User: The target is a pyrimidine dimer DNA glycosylase/endonuclease V from Methanonatronarchaeaceae. The site combines helices near its C-terminus with the chain's end and a loop near the N-terminus. The binder is an antibody Fv.

Target sequence: MRMWMVDPELMCMQHILGEHREIHALVGSIKRTKPSYEGCERHRNNLVGLARDGFIELKSLKKRHEELAKYFKNHSSPIEEVPSLEFLPKEVKIAKVDRGKAIQDLVDRPESCRPEGGCRDKILE

Starting design: VH: QVQLQESGPGLVKPSETLSLTCAVSGYTNLEKVSLGWIRQPPGKGLEWIGSILLAVFIGYNPSLKSRVTISVDTSKNQFSLKLSSVTAADTAVYYCAGRVIRKKKSKNWGQGTLVTVSS VL: QSVLTQPPSVSAAPGQKVTISCSGSSSNMGDRNVSWYQQLPGTAPKLLIYDNNKRTSGIPDRFSGSKSGTSATLGITGLQTGDEADYYCGTTSDKFQPVFGGGTKLEIK

Predicted complex (target, then binder):
Amino acid sequence: MRMWMVDPELMCMQHILGEHREIHALVGSIKRTKPSYEGCERHRNNLVGLARDGFIELKSLKKRHEELAKYFKNHSSPIEEVPSLEFLPKEVKIAKVDRGKAIQDLVDRPESCRPEGGCRDKILE
Amino acid sequence: QVQLQESGPGLVKPSETLSLTCAVSGYTNLEKVSLGWIRQPPGKGLEWIGSILLAVFIGYNPSLKSRVTISVDTSKNQFSLKLSSVTAADTAVYYCAGRVIRKKKSKNWGQGTLVTVSS
Amino acid sequence: QSVLTQPPSVSAAPGQKVTISCSGSSSNMGDRNVSWYQQLPGTAPKLLIYDNNKRTSGIPDRFSGSKSGTSATLGITGLQTGDEADYYCGTTSDKFQPVFGGGTKLEIK
């Protein structure tokens, strides 16, 4: 699970759709951090790992979802409220995406785009 | 139009660090621009030194990478170059250049500043 | 080392035309768009042509560009003495490395 936090105008449609899907998955993962959820500790630990890798920015979920949704022909499912982060460490609550790493990964992995190199070409052009 | 102005010392002693600043004006959102340093030794061609894209993604010329540091200060709209351990071969006119991403005709260059490396 | 190849110099009389070639590799010019820069004596380079054949604002249509595969050409017709300059081609490679040609000195005789 990862957020790119790159301007969507610089991303291919496959990465836009993928990040939108990942944001909904992150919302679900946050809900599963509640103590009442069996396996809640695994979800908390996974989110810590993603935050430490610079892959997620949970404070920006709603805003980023709204940015990505502008690129869909059909309306996407809204995110009315981001779930409480109360069961997560402070480091996860304040974590930001490493946008330099995100841009480098998009440029370096042209085979992950449709069309191939779509993000690279938009970023370099 | 992105407007660019280089500044810094015109004379640097061998083995010291060359340090230049580029003031960026005419556009305030550095998260949507590409900025680069290019140099031109007297009577010679253009050599790319390094660039910063979207305020975060930095690329360096591999031949200079071990000696070059590029940074941006978004609060001051400034873009900086440091080149360490200079020799006479680093004597050149240093340009900053920039453009708005996906608007290639916005590409513009500063007037350049000559840096001489001499004892 | 990714360097674009240009002739070192070209010359022509006022009113004539010239072309300036620029050749590269698949990684630095294959799918990459070419830009052309004019550097008048004692001045910074100025963008003339971007995206292979598009002129910047204020550039007269006697300046033209084209690209085929890994080869590009700057054409200048109706040469004027004020066109005497160094001309550079440039690209950005697939690895985000700006690449320049060695430059072509245009002399107007």

How do the two meet?

Expert: All structures and binding changes here come from computational prediction, not measurement. Numbering is sequential along each chain and follows no antibody scheme.

In CDR-H2, VH Leu54, Val56 and Phe57 lie along the target helix carrying Arg99, Gly100, Ile103 and Gln104. VH Leu54, Ile101 and Arg102 gather around target Leu10, while VL Phe96 rests against target Leu124. Salt bridges join VH Lys32 to target Asp7 and VH Lys104 to target Glu125. Each mutant is compared with the reference, meaning the best design so far.

User: What does VL N33H do?

Expert: VL N33H is predicted to be neutral, so the starting design remains the reference. In CDR-L1, Asn33 only grazes target Glu125, whereas histidine forms a hydrogen bond with it. An added hydrogen bond need not pay off, perhaps because both partners give up water to make it.

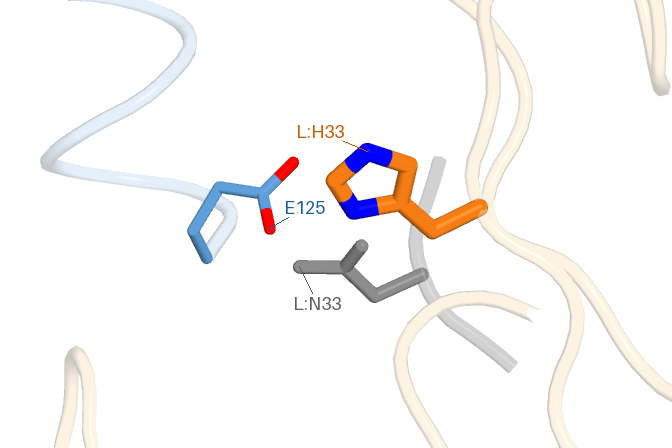
VL N33H beside target Glu125, with the old side chain gray, the new one orange and the target blue. Dashes in these pictures mark polar contacts in a single prediction; a bond that most other predictions lack is treated as absent in the text.

User: And VH L30F?

Expert: The VH L30F mutant is predicted to bind better and becomes the reference. Neither leucine nor phenylalanine at this CDR-H1 position makes lasting contact with the target, so the contacts do not explain the gain.

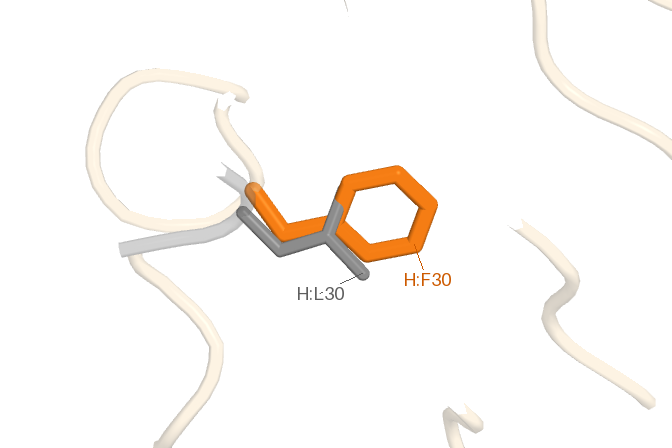
VH L30F, with no target residue near enough to draw.

User: What happens with VL F96Y?

Expert: With VL F96Y the modelled interaction gets stronger, and the mutation is carried forward alongside VH L30F. Both rings sit against target Leu124 from CDR-L3. Tyrosine keeps that hydrophobic contact and adds a hydroxyl, which may suit the charged surroundings, although no new hydrogen bond appears in this mutant.

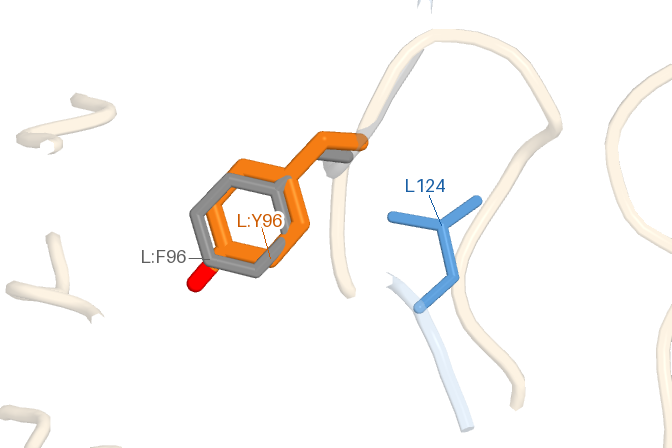
VL F96Y with target Leu124.

User: How about VH I101V?

Expert: VH I101V is predicted to be harmful, so Ile101 stays. This CDR-H3 isoleucine leans on target Leu10; valine does too, and also meets target Ile123. Elsewhere, VL Thr92 loses its contact with target Leu124 and VL Asp94 its packing against target Arg120, though VL Asp51 is no longer near the like-charged target Glu125. The shorter side chain may let the Fv settle differently, at the expense of VL packing.

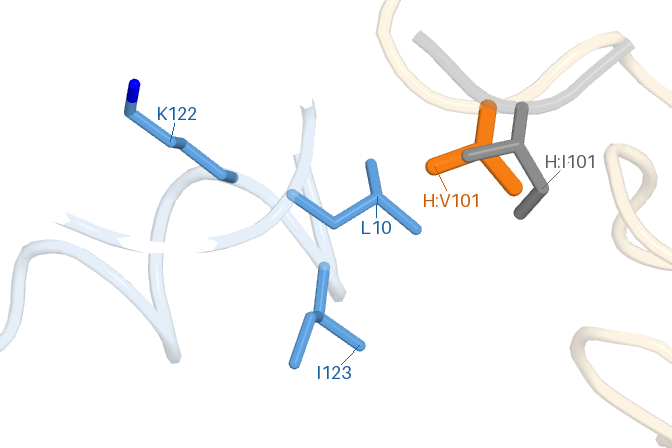
VH I101V with target Leu10, Lys122 and Ile123.

User: What is the effect of VH R99K?

Expert: The VH R99K mutant is expected to be a weaker binder and is not kept. VH Arg99, in CDR-H3, hydrogen-bonds to the backbone of target Leu124. Lysine only brushes target Leu124 and Glu125, and VL Asp94 stops packing against target Arg120. Since the charge is unchanged, the reach and bonding geometry of arginine probably matter here.

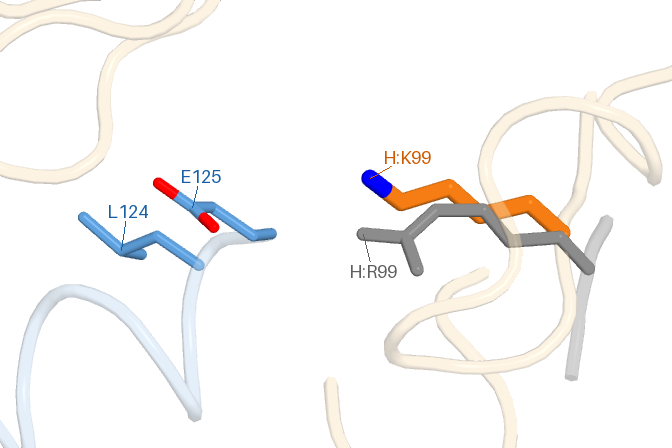
VH R99K with target Leu124 and Glu125.

User: What about VH K32R together with VH R102G?

Expert: With VH K32R and R102G, the design is predicted to bind far worse, and neither is retained. In CDR-H1, Arg32 preserves the lysine's salt bridge to target Asp7 and adds packing there. In CDR-H3, Arg102 hydrogen-bonds to the backbone of target Glu9 and lies against Leu10, despite the nearby positive charge of target Lys122. Glycine loses those interactions and merely skims target Lys122 and Glu125. The packing of VL Thr92 on target Leu124 and VL Asp94 on target Arg120 also goes. Glycine looks the likelier cause, but this pair cannot separate the two.

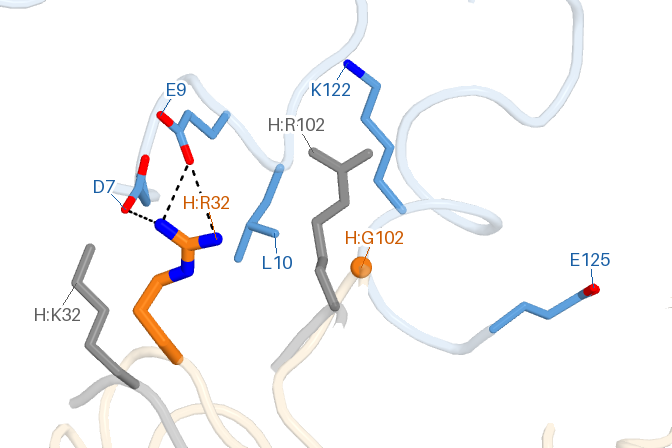
VH R102G and K32R with target Asp7, Glu9, Leu10, Lys122 and Glu125.

User: And VL K95R?

Expert: VL K95R is predicted to be deleterious, leaving the reference unchanged. Lys95 in CDR-L3 forms a salt bridge with target Asp108, whereas arginine finds no stable partner. Packing between VL Asp94 and target Arg120 is lost as well. The broader tip of arginine may fit poorly where lysine makes its bridge.

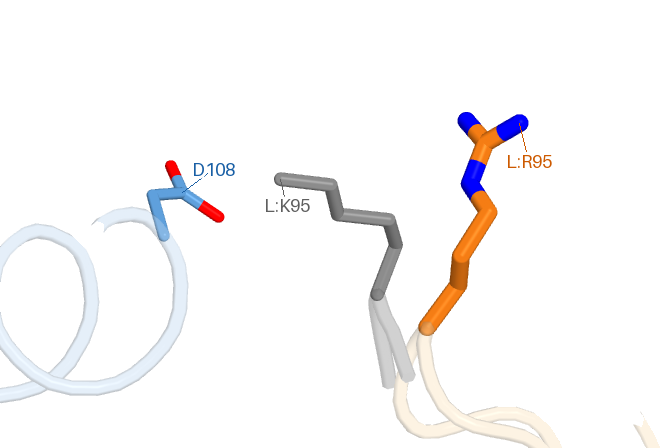
VL K95R with target Asp108.

User: What does VH R102N do?

Expert: The modelled interaction gets weaker with VH R102N, so arginine stays. Asparagine has only glancing contact with target Glu9, Leu10 and Lys122, giving up the backbone hydrogen bond to Glu9 and the packing against Leu10. What the long arginine reaches apparently outweighs any repulsion from target Lys122.

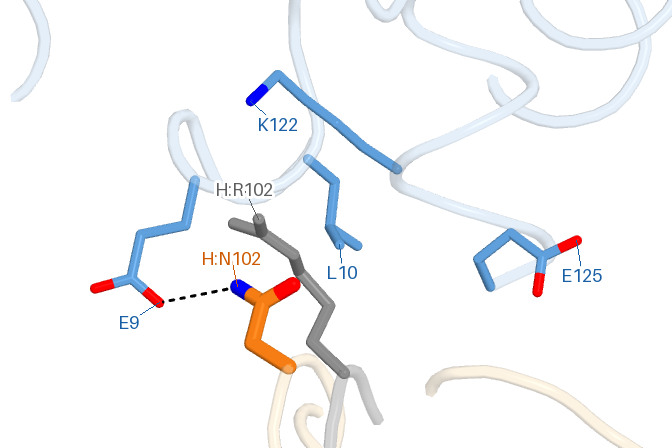
VH R102N with target Glu9, Leu10, Lys122 and Glu125.

User: How does VL D94E fare?

Expert: The VL D94E mutant is predicted to bind worse and is set aside. Asp94 in CDR-L3 both packs against target Arg120 and forms a salt bridge with it. Glutamate keeps only the packing, suggesting that its extra methylene carries the carboxylate out of position.

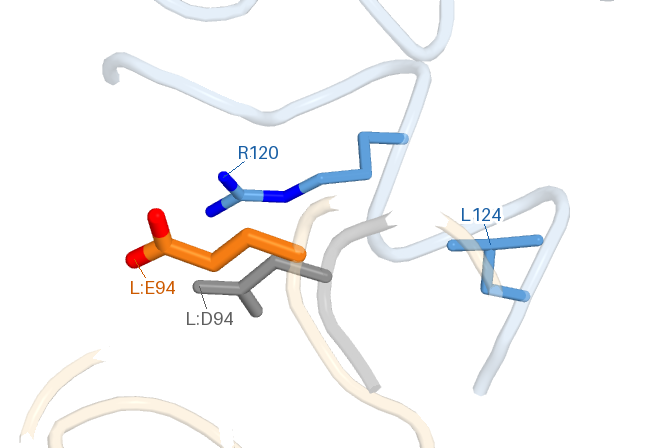
VL D94E with target Arg120 and Leu124.

User: What about VL R32E?

Expert: VL R32E is expected to give a much weaker binder, so the reference stands. Arg32 in CDR-L1 sits near the like-charged target Arg120 but forms a salt bridge with target Asp121. The mutant's placement is too uncertain to read contacts from. Reversing the charge plausibly turns attraction to Asp121 into repulsion.

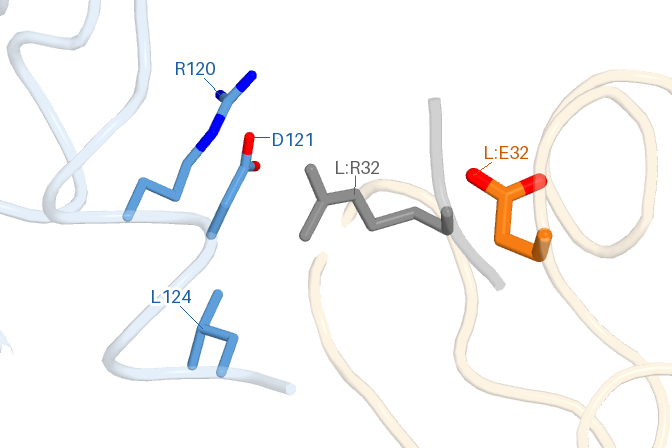
VL R32E with target Arg120, Asp121 and Leu124.

User: And VH L53Y together with VH G59L?

Expert: VH L53Y and G59L are predicted to be beneficial as a pair, and both join the reference. Before, in CDR-H2, Leu53 hardly reaches target Ile123 and Gly59 has no persistent contact. Now Tyr53 and Leu59 both press against target Leu124. VH Phe57 gains contact with target Val107 and Leu124, and VL Tyr96 hydrogen-bonds to target Arg120.

In exchange, VH Arg99 loses its bond to the target Leu124 backbone and VH Lys104 its packing against target Glu125. VL Arg32 is also no longer close to target Arg120. A fuller hydrophobic enclosure of Leu124 probably explains the gain, though neither mutation can be credited alone.

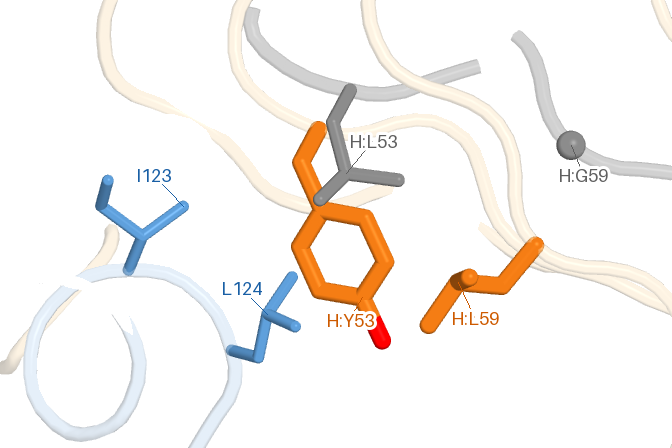
VH L53Y and G59L with target Ile123 and Leu124.

User: What comes of VH V56I with VH R102T?

Expert: With VH V56I and R102T the modelled interaction gets much weaker, and both are dropped. Val56 in CDR-H2 touches target Arg99 and Gly100, while isoleucine keeps only Gly100. VH Arg102 lies against target Leu10 and Lys122 in this reference; threonine keeps Leu10 and trades Lys122 for packing and a hydrogen bond with target Glu9. VH Glu31 gains contact with target Arg99, but the salt bridge from VH Lys32 to target Asp7 breaks. The result fits a preference for arginine at VH position 102, although V56I may share the blame.

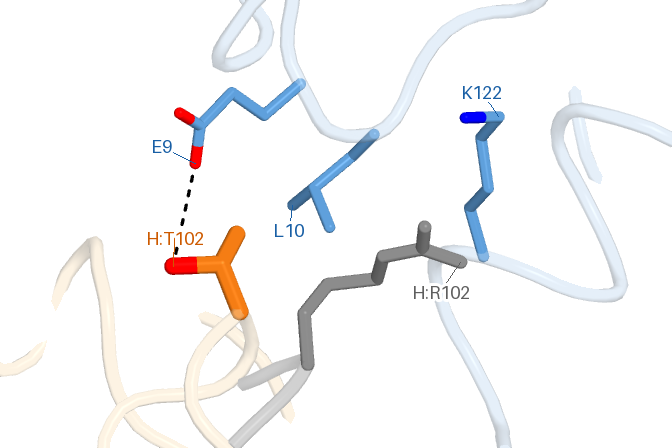
VH R102T with target Glu9, Leu10 and Lys122.

User: How about VH F57M?

Expert: VH F57M is predicted to be harmful, so phenylalanine remains. From CDR-H2, its ring spans target Ile103, Gln104, Val107 and Leu124, while methionine holds only Gln104 and Val107. VH Val56 exchanges target Arg99 for Ile103, and VL Tyr96 loses its hydrogen bond to target Arg120. A broad, rigid ring seems to bridge the target helices better than a flexible chain.

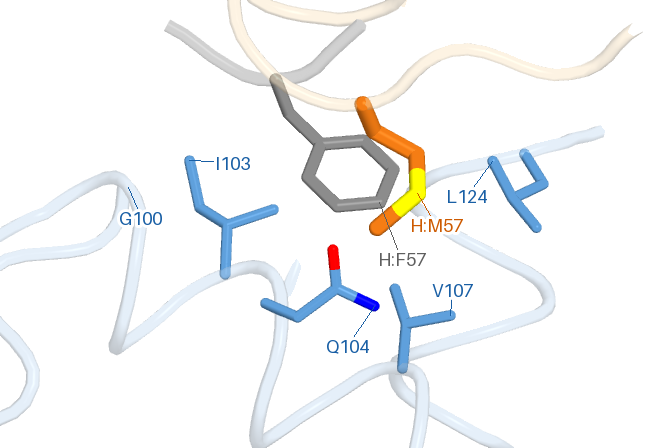
VH F57M with target Gly100, Ile103, Gln104, Val107 and Leu124.

User: What does VH E31W do?

Expert: The VH E31W mutant is predicted to bind worse and is not adopted. Glu31 in CDR-H1 scarcely meets target Arg99, whereas tryptophan lies against target Arg99 and Ile103. VH Leu54 gains target Ile123, but VH Val56 loses target Arg99. These contacts do not clearly explain the decline; the bulky ring may disturb CDR-H2, or the negative charge may be useful near the target arginine.

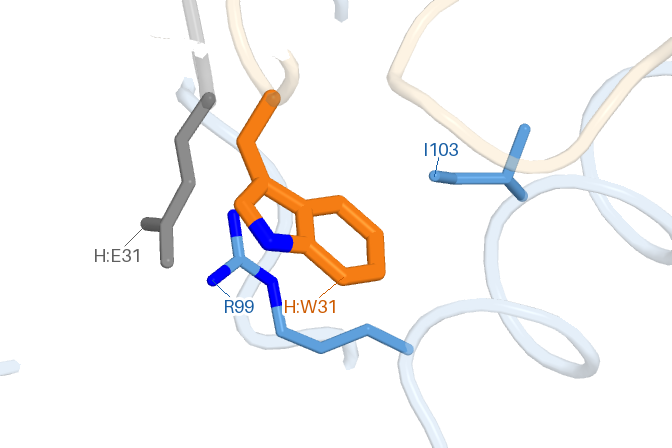
VH E31W with target Arg99 and Ile103.

User: And VH Y53S?

Expert: VH Y53S is predicted to be strongly deleterious, so Tyr53 is kept. Tyrosine rests on target Leu124, while serine makes no sustained contact. VH Leu59 also comes off Leu124, VL Arg32 loses a salt bridge to target Glu125, and VL Tyr96 loses a hydrogen bond to target Asp121. VH Arg99 regains the target Leu124 backbone, VH Lys104 returns to target Glu125 and VL Tyr96 meets target Val107, but these do not compensate. The Tyr53 ring probably helps hold its neighbours around Leu124.

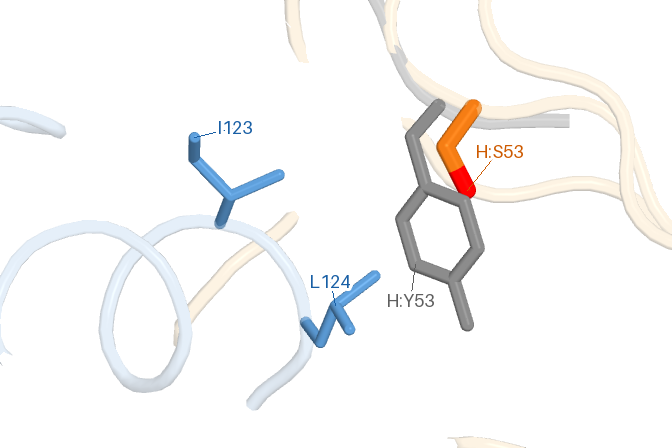
VH Y53S with target Ile123 and Leu124.

User: Which design is best overall?

Expert: It carries VH L30F, L53Y and G59L with VL F96Y. It is predicted to bind far better than the start, and its interface is modelled with confidence.

Final design: VH: QVQLQESGPGLVKPSETLSLTCAVSGYTNFEKVSLGWIRQPPGKGLEWIGSIYLAVFILYNPSLKSRVTISVDTSKNQFSLKLSSVTAADTAVYYCAGRVIRKKKSKNWGQGTLVTVSS VL: QSVLTQPPSVSAAPGQKVTISCSGSSSNMGDRNVSWYQQLPGTAPKLLIYDNNKRTSGIPDRFSGSKSGTSATLGITGLQTGDEADYYCGTTSDKYQPVFGGGTKLEIK

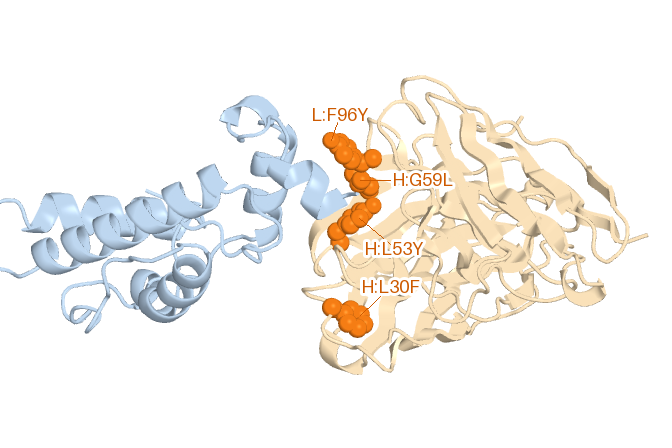
The whole final complex, with the target pale blue, the binder pale orange and side chains that differ from the start as orange spheres.

User: What does this target want from a binder?

Expert: The predictions favor aromatic and hydrophobic side chains around target Leu124: VH Tyr53, Phe57 and Leu59, plus VL Tyr96, which also hydrogen-bonds to target Arg120 and Asp121. VH Leu54, Ile101 and the long Arg102 cover target Leu10. Phenylalanine is preferred to leucine at VH position 30, for no evident reason in the contacts.

Around this core, they favor precisely placed charges: VH Lys32 at target Asp7, VH Arg99 at the target's C-terminal backbone, and VL Arg32 near target Asp121 or Glu125. They disfavor shrinking VH positions 53, 101 or 102, replacing the VH Phe57 ring with methionine, putting tryptophan at VH position 31, and reversing the charge of VL Arg32. Even swaps that preserve charge at VH Arg99, VL Asp94 and VL Lys95 are expected to weaken binding.